# Mutations at the interface of a nanobody and a YwqK family antitoxin

The target is a toxin-antitoxin system YwqK family antitoxin from Nocardia, or possibly one domain of it.

Target sequence: MKRIDLAVDAVSYADDQRLEHDGEPFTGEVVEQVGGQLVSQQFYVDGIAHGPEREWWADGGRKAEGEMRHGMPVGVHRFWHRNGQLAEEREFDDAGRMIRRRKWDENGDPVEIAAGRRARRGI

Starting nanobody (the binder), numbered sequentially along the chain: QVQLQESGGGLVQAGGSLRLSCAASGNDIYFYAVGWYRQAPGKEREFVAGILGLVRIYADSVKGRFTISRDNAKNTVYLQMNSLKPEDTAVYYCAAADFASGKTYWGQGTQVTVSS

The two are predicted to dock like this:
Amino acid sequence: MKRIDLAVDAVSYADDQRLEHDGEPFTGEVVEQVGGQLVSQQFYVDGIAHGPEREWWADGGRKAEGEMRHGMPVGVHRFWHRNGQLAEEREFDDAGRMIRRRKWDENGDPVEIAAGRRARRGI
Amino acid sequence: QVQLQESGGGLVQAGGSLRLSCAASGNDIYFYAVGWYRQAPGKEREFVAGILGLVRIYADSVKGRFTISRDNAKNTVYLQMNSLKPEDTAVYYCAAADFASGKTYWGQGTQVTVSS
Repeated sequence: MKRIDLAVDAVSYADDQRLEHDGEPFTGEVVEQVGGQLVSQQFYVDGIAHGPEREWWADGGRKAEGEMRHGMPVGVHRFWHRNGQLAEEREFDDAGRMIRRRKWDENGDPVEIAAGRRARRGI
Repeated sequence: QVQLQESGGGLVQAGGSLRLSCAASGNDIYFYAVGWYRQAPGKEREFVAGILGLVRIYADSVKGRFTISRDNAKNTVYLQMNSLKPEDTAVYYCAAADFASGKTYWGQGTQVTVSS
């Protein structure tokens, strides 16, 4: 599997937002590192996000995890506060539409999403 | 589907700064691949910067000078342009891809003119 590092490799979006490297839609792993620490990891097929997505704080703590399928989020995407507490879950159906959203503060206490009963659908 | 509206263009002297905005409506912009593009007279449109999730990418010609960002509460993507040069003169467009439908949604563009 090919790997590109955003710190050293040139990339662009085509007009249809496909990720390109060397003038071609990219298939493989895309990473970003800061001071040698991995801070993001994504996977692409034909320039479209497809597979696991992970992000880390600069100190190495987890920041976000989820999965993409043909450019759409699927399943549960999780986000963490810098202190390691779960901050948010967004659940998506197979068409990339958000069907549930839950939030917690830095103490792990639930945060009510007053507009969440009428939250936006889809992406 | 999503609708996009650019703003923030204008005339600026070389070395100056501008911030462009791409306000989205209809859907949560966080999960779209959003790109800024520019087109100078007589030239092909070219990629400037893109954002998906927290990942940000830049064309080599703007690295270190331009910063893309997103404000989720305002459903808006920004392009902060610093150290502007006359060659940055162009109409700037934002675009968002909906890969489920195979459609790309474009804003109408905002003019940036950098005088020497």

All structures and outcomes described here are computational predictions, not measurements.

1. Upon D28->E + T104->Y, the complex is predicted to form less readily. In the starting binder, D28 makes a salt bridge with target R90, and T104 grazes target D15, D16 and Q17. The variant cannot be placed reliably on the target, so the cause is unclear. The starting design remains the parent, the best design so far, on which the next variant is built.

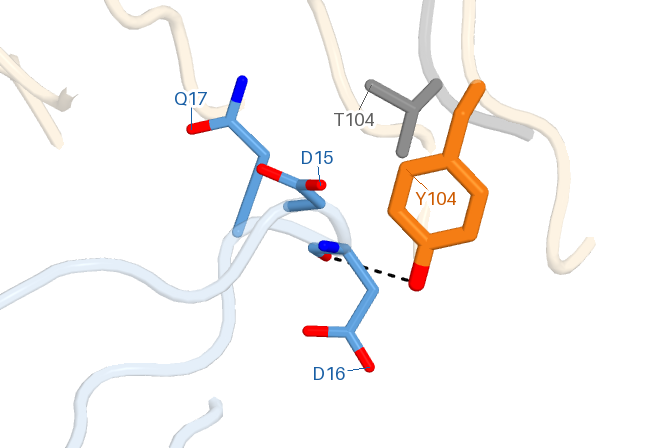
T104->Y beside target D15, D16 and Q17, with the old side chain gray, the new one orange and target residues blue. Throughout, dashed lines are the polar contacts of just the one model drawn; only those that persist from model to model count as bonds in the text.

2. For the F99->N + A100->G variant, predicted binding deteriorates sharply. In the parent's CDR3, F99 lies against target Q17, I48, H70 and G71, and A100 against target M72. No dependable pose emerges, but removing both a ring and a methyl group plausibly leaves this patch short of nonpolar contact.

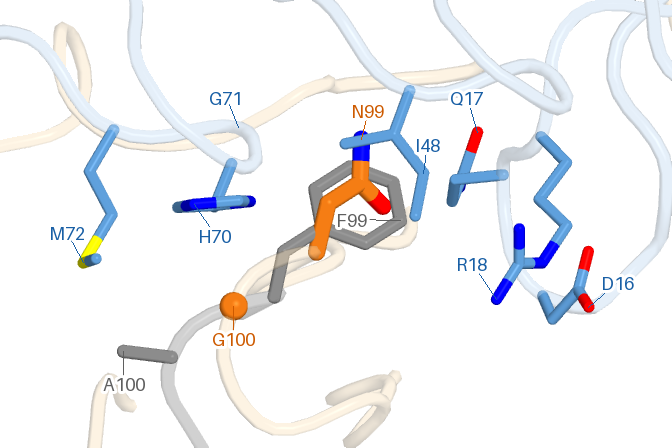
F99->N + A100->G with target Q17, I48, H70, G71 and M72.

3. Carrying D28->E + G53->T, the modelled complex appears more stable than the parent's. Binder G53 in CDR2 has no lasting contact, whereas threonine hydrogen-bonds to target E53 and rests against target M68. Binder position 28 trades its salt bridge with target R90 for a light touch on target M98. Threonine's hydroxyl and methyl suit such mixed surroundings, though neither mutation is tested alone. Both are carried forward.

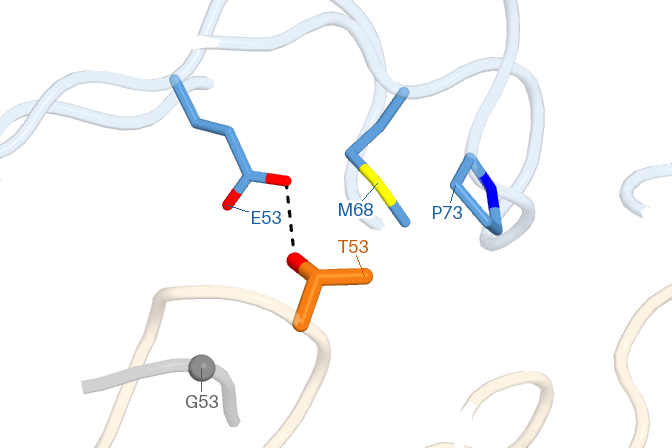
G53->T with target E53, M68 and P73.

4. Upon F31->Y + F99->Y, the complex is expected to form much less readily. Binder F31 in CDR1 now sits against target F92, G96 and R97, and tyrosine loses the F92 contact. Binder Y99 gains a hydrogen bond to the backbone of target Q17 and exchanges target H70 for G71. The added bond does not ensure a better design, and the cost cannot be assigned to either tyrosine alone.

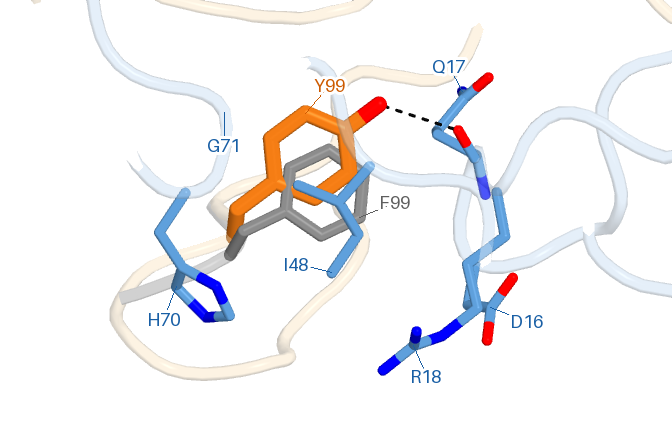
F99->Y with target Q17, I48, H70 and G71.

5. For the F31->T + I57->M variant, computed binding deteriorates greatly. The parent's F31 meets target F92, G96 and R97, while its I57 nestles among target L6, V11, S12 and Y13. The variant's placement is uncertain. Losing a ring at one site and swapping a branched side chain for a flexible one at the other may each loosen the packing.

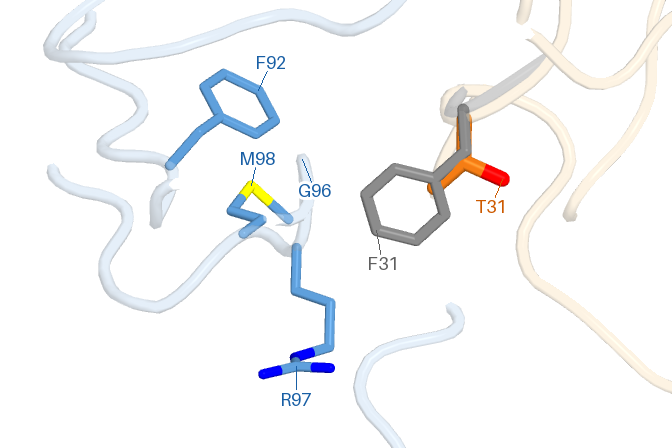
F31->T, with the variant laid onto the parent's pose, near target F92, G96, R97 and M98.

6. Carrying L54->F, the predicted complex appears far more stable than the parent's. Binder L54 contacts target E53, A64 and F79, while phenylalanine spreads over target S40, E53, R54, E55 and A64. A flat ring probably suits this strand surface, where even charged residues offer aliphatic stems. Elsewhere, binder Y30 picks up target F79, binder F31 reaches target H77, and the backbone of binder L52 hydrogen-bonds to target Q42, although binder L52 and T53 leave target M68. This variant becomes the parent.

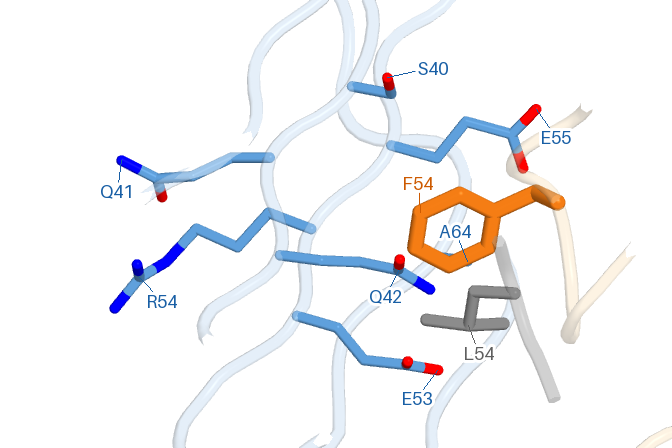
L54->F with target S40, E53, R54, E55 and A64.

7. Upon V55->N + A97->S, the complex is predicted to form less readily. Binder V55 leans on target Q42, and asparagine adds contact with target L6 and hydrogen bonds to target S40 and Q42. Binder S97 keeps alanine's backbone bond to target Q17 and adds bonds to Q17 and the backbone of target D16, but binder F99 loses Q17. The new bonds may not repay the cost of stripping water from polar groups.

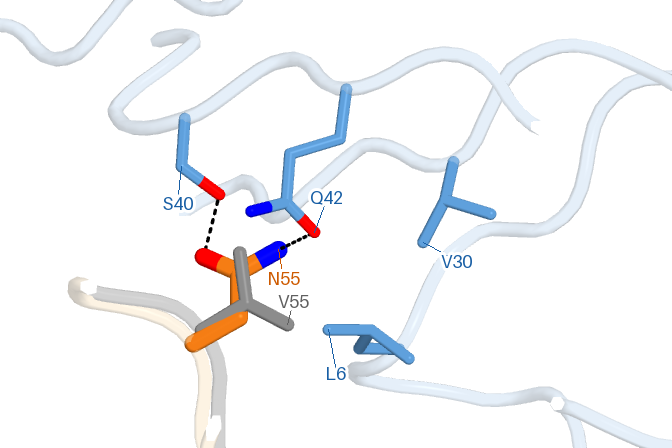
V55->N with target L6, V30, S40 and Q42.

8. For the Y32->K + A95->L variant, modelled binding deteriorates severely. Binder Y32 has no persistent partner, and binder A95 only brushes target Q17. Leucine might crowd the base of CDR3, but without a trustworthy pose the contacts cannot explain the loss.

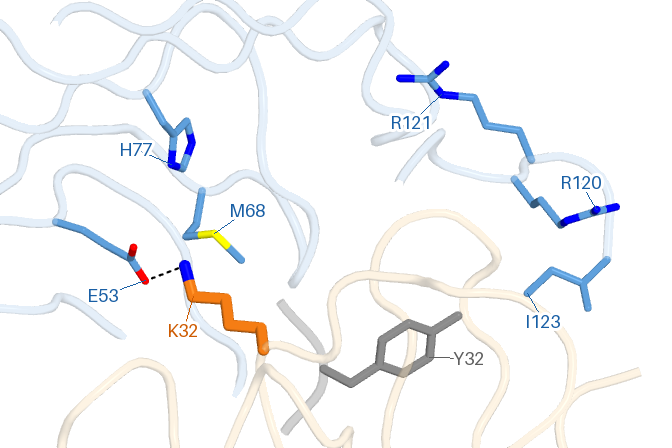
Y32->K with target E53, M68, H77, R120, R121 and I123.

9. Carrying F54->W, the computed complex appears far less stable than the parent's. Tryptophan still covers target E53, R54, E55 and A64 but gives up target S40. Binder T53 no longer packs against target E53, nor binder F99 against target R18. Since phenylalanine outperforms both leucine and tryptophan, the site seems to select for size and shape.

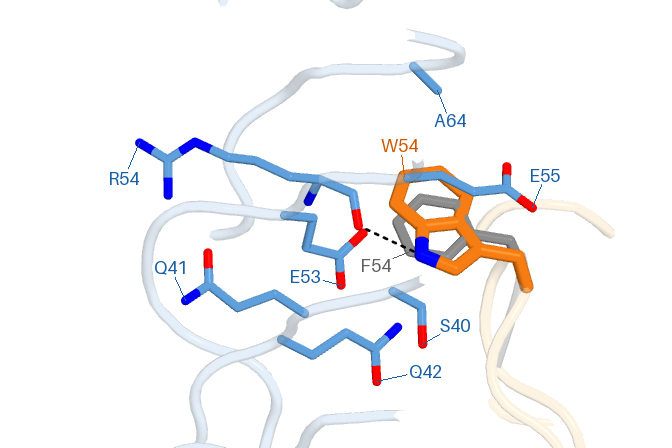
F54->W with target S40, E53, R54, E55 and A64.

10. Upon I29->L + A33->G, the complex is expected to form far less readily. Binder position 29 has no steady partner in either form. Binder A33 fits against target Y13 and Q17, whereas glycine offers only a backbone hydrogen bond to Q17. Binder Y30 and F31 find new contacts, but F31 leaves target P73 and H77, and binder Y37 loses its bond to target Q17. Either mutation could be reshaping CDR1.

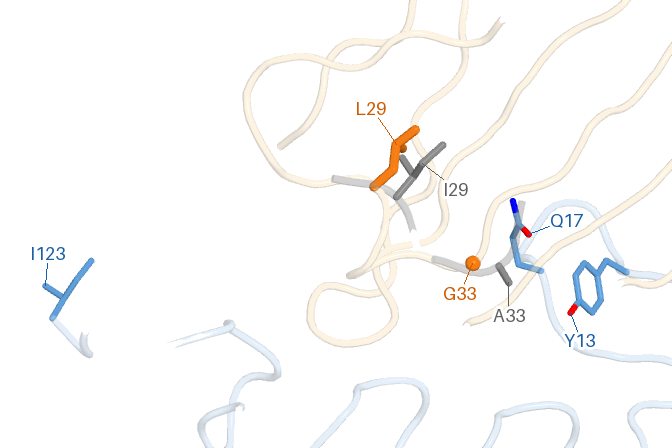
I29->L + A33->G with target Y13, Q17 and I123.

11. For the F31->W + V55->A variant, predicted binding falls steeply. The parent's F31 lies among target M68, P73, H77 and F92, but tryptophan settles on target G96 and R97, perhaps because it is too large for that site. Binder A55 retains valine's contact with target Q42. The binder also loses the packing of A33 on target Y13 and of F54 on target S40, along with the hydrogen bond from T53 to target Q42.

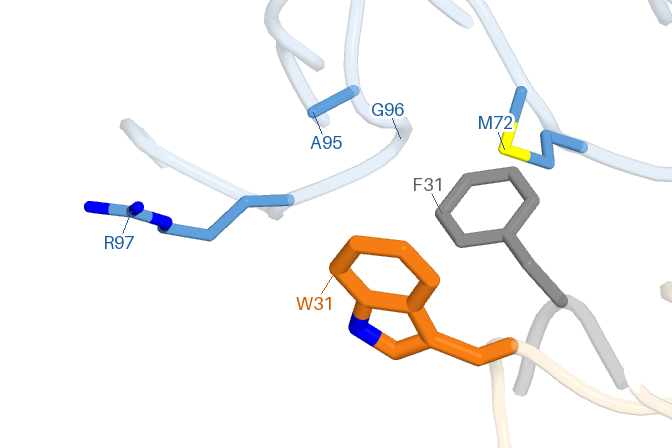
F31->W, with the parent laid onto the variant's pose, near target M72, A95, G96 and R97.

12. Carrying N27->G + F99->A, the modelled complex appears much less stable than the parent's. Binder F99 spans target Q17, R18, I48, H70 and G71, of which alanine reaches only G71. The backbone bond from binder L52 to target Q42 also disappears. The missing ring is a plausible cause, although glycine at binder position 27, which has no steady contact before or after, could loosen CDR1.

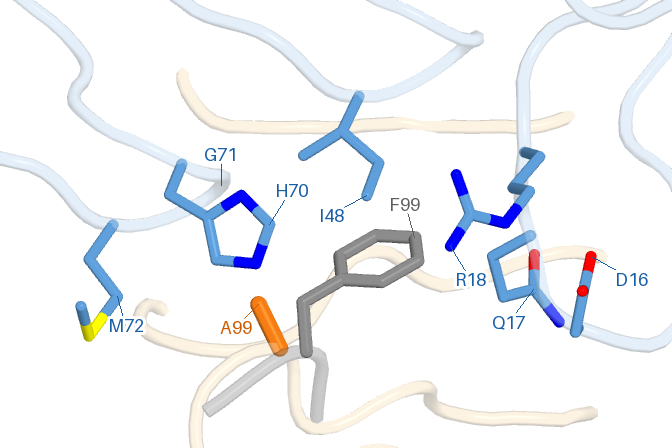
F99->A with target Q17, R18, I48, H70 and G71.

13. Upon F31->I + Y32->W, the complex is predicted to form less readily. Binder I31 keeps target P73 and F92 but lacks the ring's contacts with target M68 and H77. Binder W32, like the tyrosine it replaces, finds no regular partner. Binder Y30 also loses target F79, and binder F99 loses target R18. A branched aliphatic side chain seems to fill the ring's site only in part.

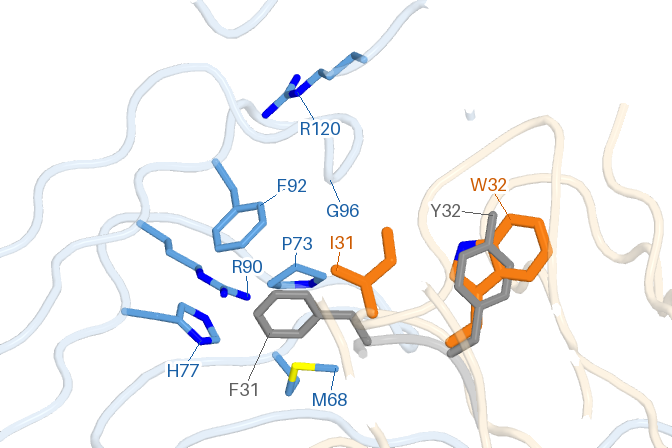
F31->I + Y32->W with target M68, P73, H77, R90 and F92.

14. For the E28->A + A95->Y variant, binding is expected to deteriorate greatly. In the parent, E28 holds no steady contact and A95 just skims target Q17. The variant has no reliable pose. As in variant 8, a larger residue at binder position 95 accompanies a large loss, which suggests limited room, though each case includes a second mutation.

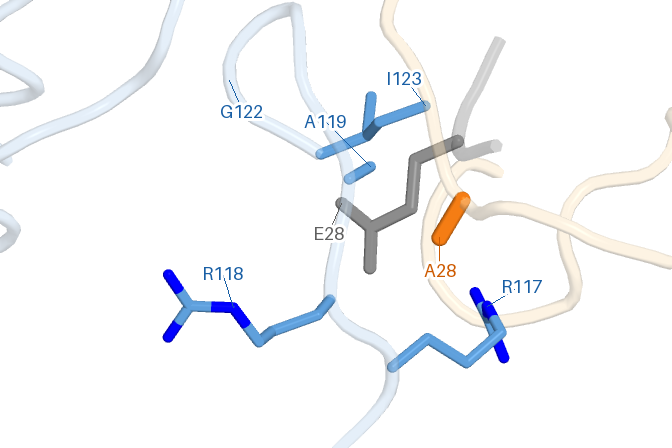
E28->A, with the variant laid onto the parent's pose, near target R117, R118, A119, G122 and I123.

15. Carrying G35->L, the predicted complex appears far less stable than the parent's. Binder G35 scarcely reaches target Y13 and Q17. Leucine presses on both, and the binder shifts. Its Y30 moves from target F79 to R90 and F92, its T53 gains target M68, and its F31 loses target P73 and H77. The absence of a side chain probably lets the two surfaces sit close together.

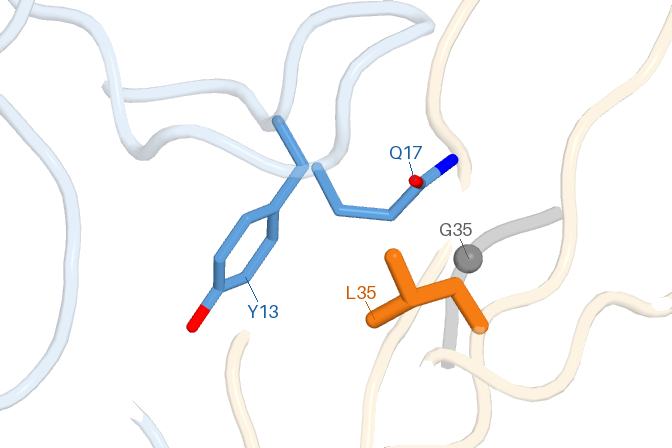
G35->L with target Y13 and Q17.

16. Upon Y58->F, the complex is computed to form much less readily. Either ring at this binder position makes only glancing contact with target V11, so the contacts do not explain why the hydroxyl matters.

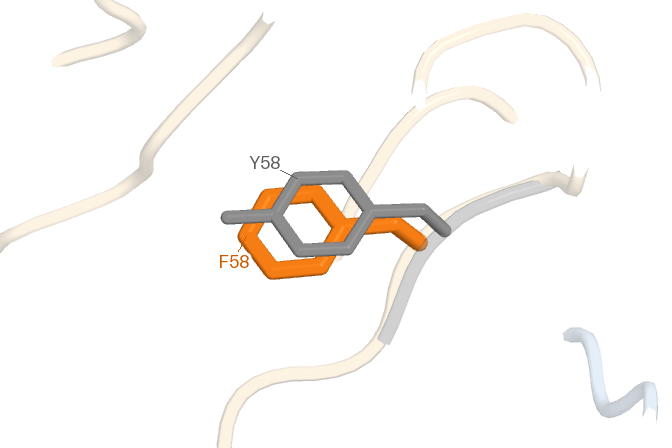
Y58->F, with no target residue close enough to be drawn.

17. For the F31->Y + Y32->R variant, predicted binding improves. Binder Y31 preserves the packing on target M68, P73, H77 and F92, extends it to target R90, and hydrogen-bonds to H77 and R90. Binder position 32 still lacks a steady partner. Binder T104 gains a bond to target Q17, while binder L52 loses its backbone bond to target Q42. The hydroxyl seems well matched to the polar edge of the site, but R32 may contribute indirectly, and F31->Y is also part of the unfavorable variant 4, with another parent and companion mutation. Both mutations are carried forward.

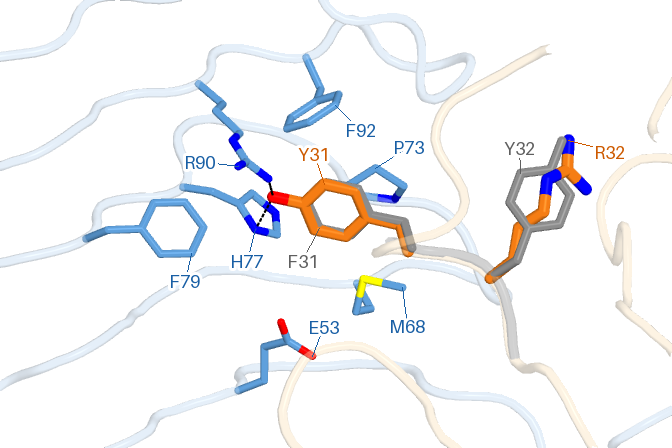
F31->Y + Y32->R with target M68, P73, H77, R90 and F92.

18. Carrying V55->T + A97->Q, the modelled complex appears about as stable as the parent's. Binder T55 keeps valine's contact with target Q42 and adds a hydrogen bond to it, and binder F54 also reaches Q42. Binder Q97 holds on to target Q17 and bonds to the backbone of target D16. However, binder F99 loses target Q17 and H70, and binder T104 loses its bond to Q17. Gains and losses apparently cancel, and the parent is retained.

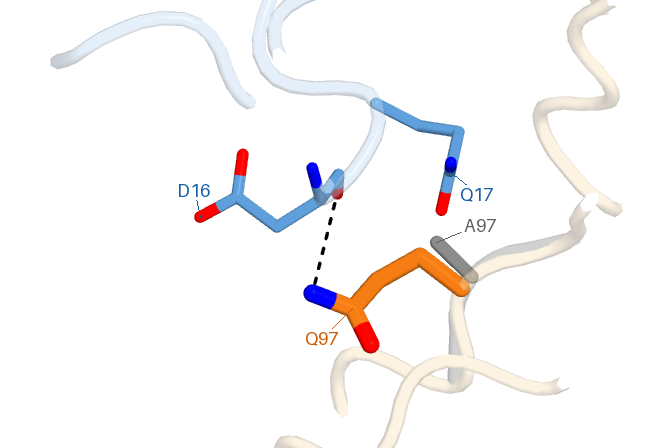
A97->Q with target D16 and Q17.

The best design overall is variant 17, which differs from the start by D28->E + F31->Y + Y32->R + G53->T + L54->F. It is predicted to bind far better than the starting nanobody, and its interface is modelled with confidence.

Final sequence: QVQLQESGGGLVQAGGSLRLSCAASGNEIYYRAVGWYRQAPGKEREFVAGILTFVRIYADSVKGRFTISRDNAKNTVYLQMNSLKPEDTAVYYCAAADFASGKTYWGQGTQVTVSS

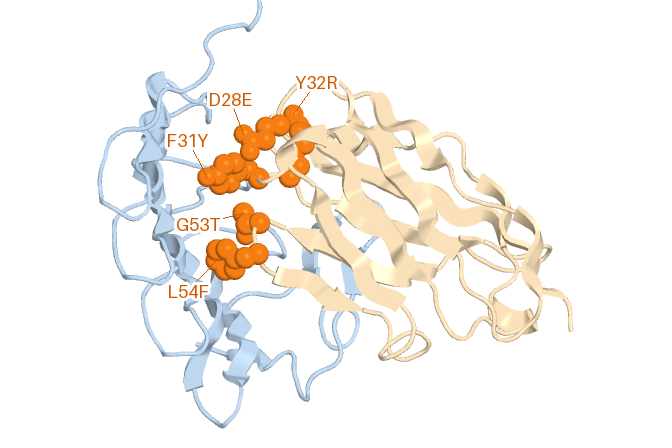
The whole final complex, with the target pale blue, the binder pale orange and side chains that differ from the start as orange spheres.

The predictions favor a binder that sets well-fitted aromatic rings on separate patches of this target. Phenylalanine suits binder position 54, across target S40, E53, R54, E55 and A64, and position 99, against target Q17, I48, H70 and G71. Tyrosine at binder position 31, in the company of R32 and F54, combines packing on target M68, P73 and F92 with hydrogen bonds to target H77 and R90.

Around these rings, the favored binder uses a small polar residue, T53, to hydrogen-bond to target Q42 and E53, and an acidic one, E28, to pair with target R90. Its branched nonpolar V55 and I57 cover target Q42 and the patch around target V11 and Y13. The target segment from S12 to Q17 is held by the binder's framework residues Y37, F47 and W106, with a salt bridge from binder R45 to target D15. Small binder residues at 33, 35 and 95 appear to leave room for that segment.

The predictions disfavor tryptophan at binder position 54, leucine at 35 and removal of the hydroxyl at 58. Less certainly, because the mutations come in pairs, they disfavor tryptophan or nonaromatic residues at 31, replacement of F99, glycine at 33 and bulk at 95. Extra hydrogen bonds from positions 55 and 97 bring no predicted gain, and in both such variants they coincide with lost packing at binder F99.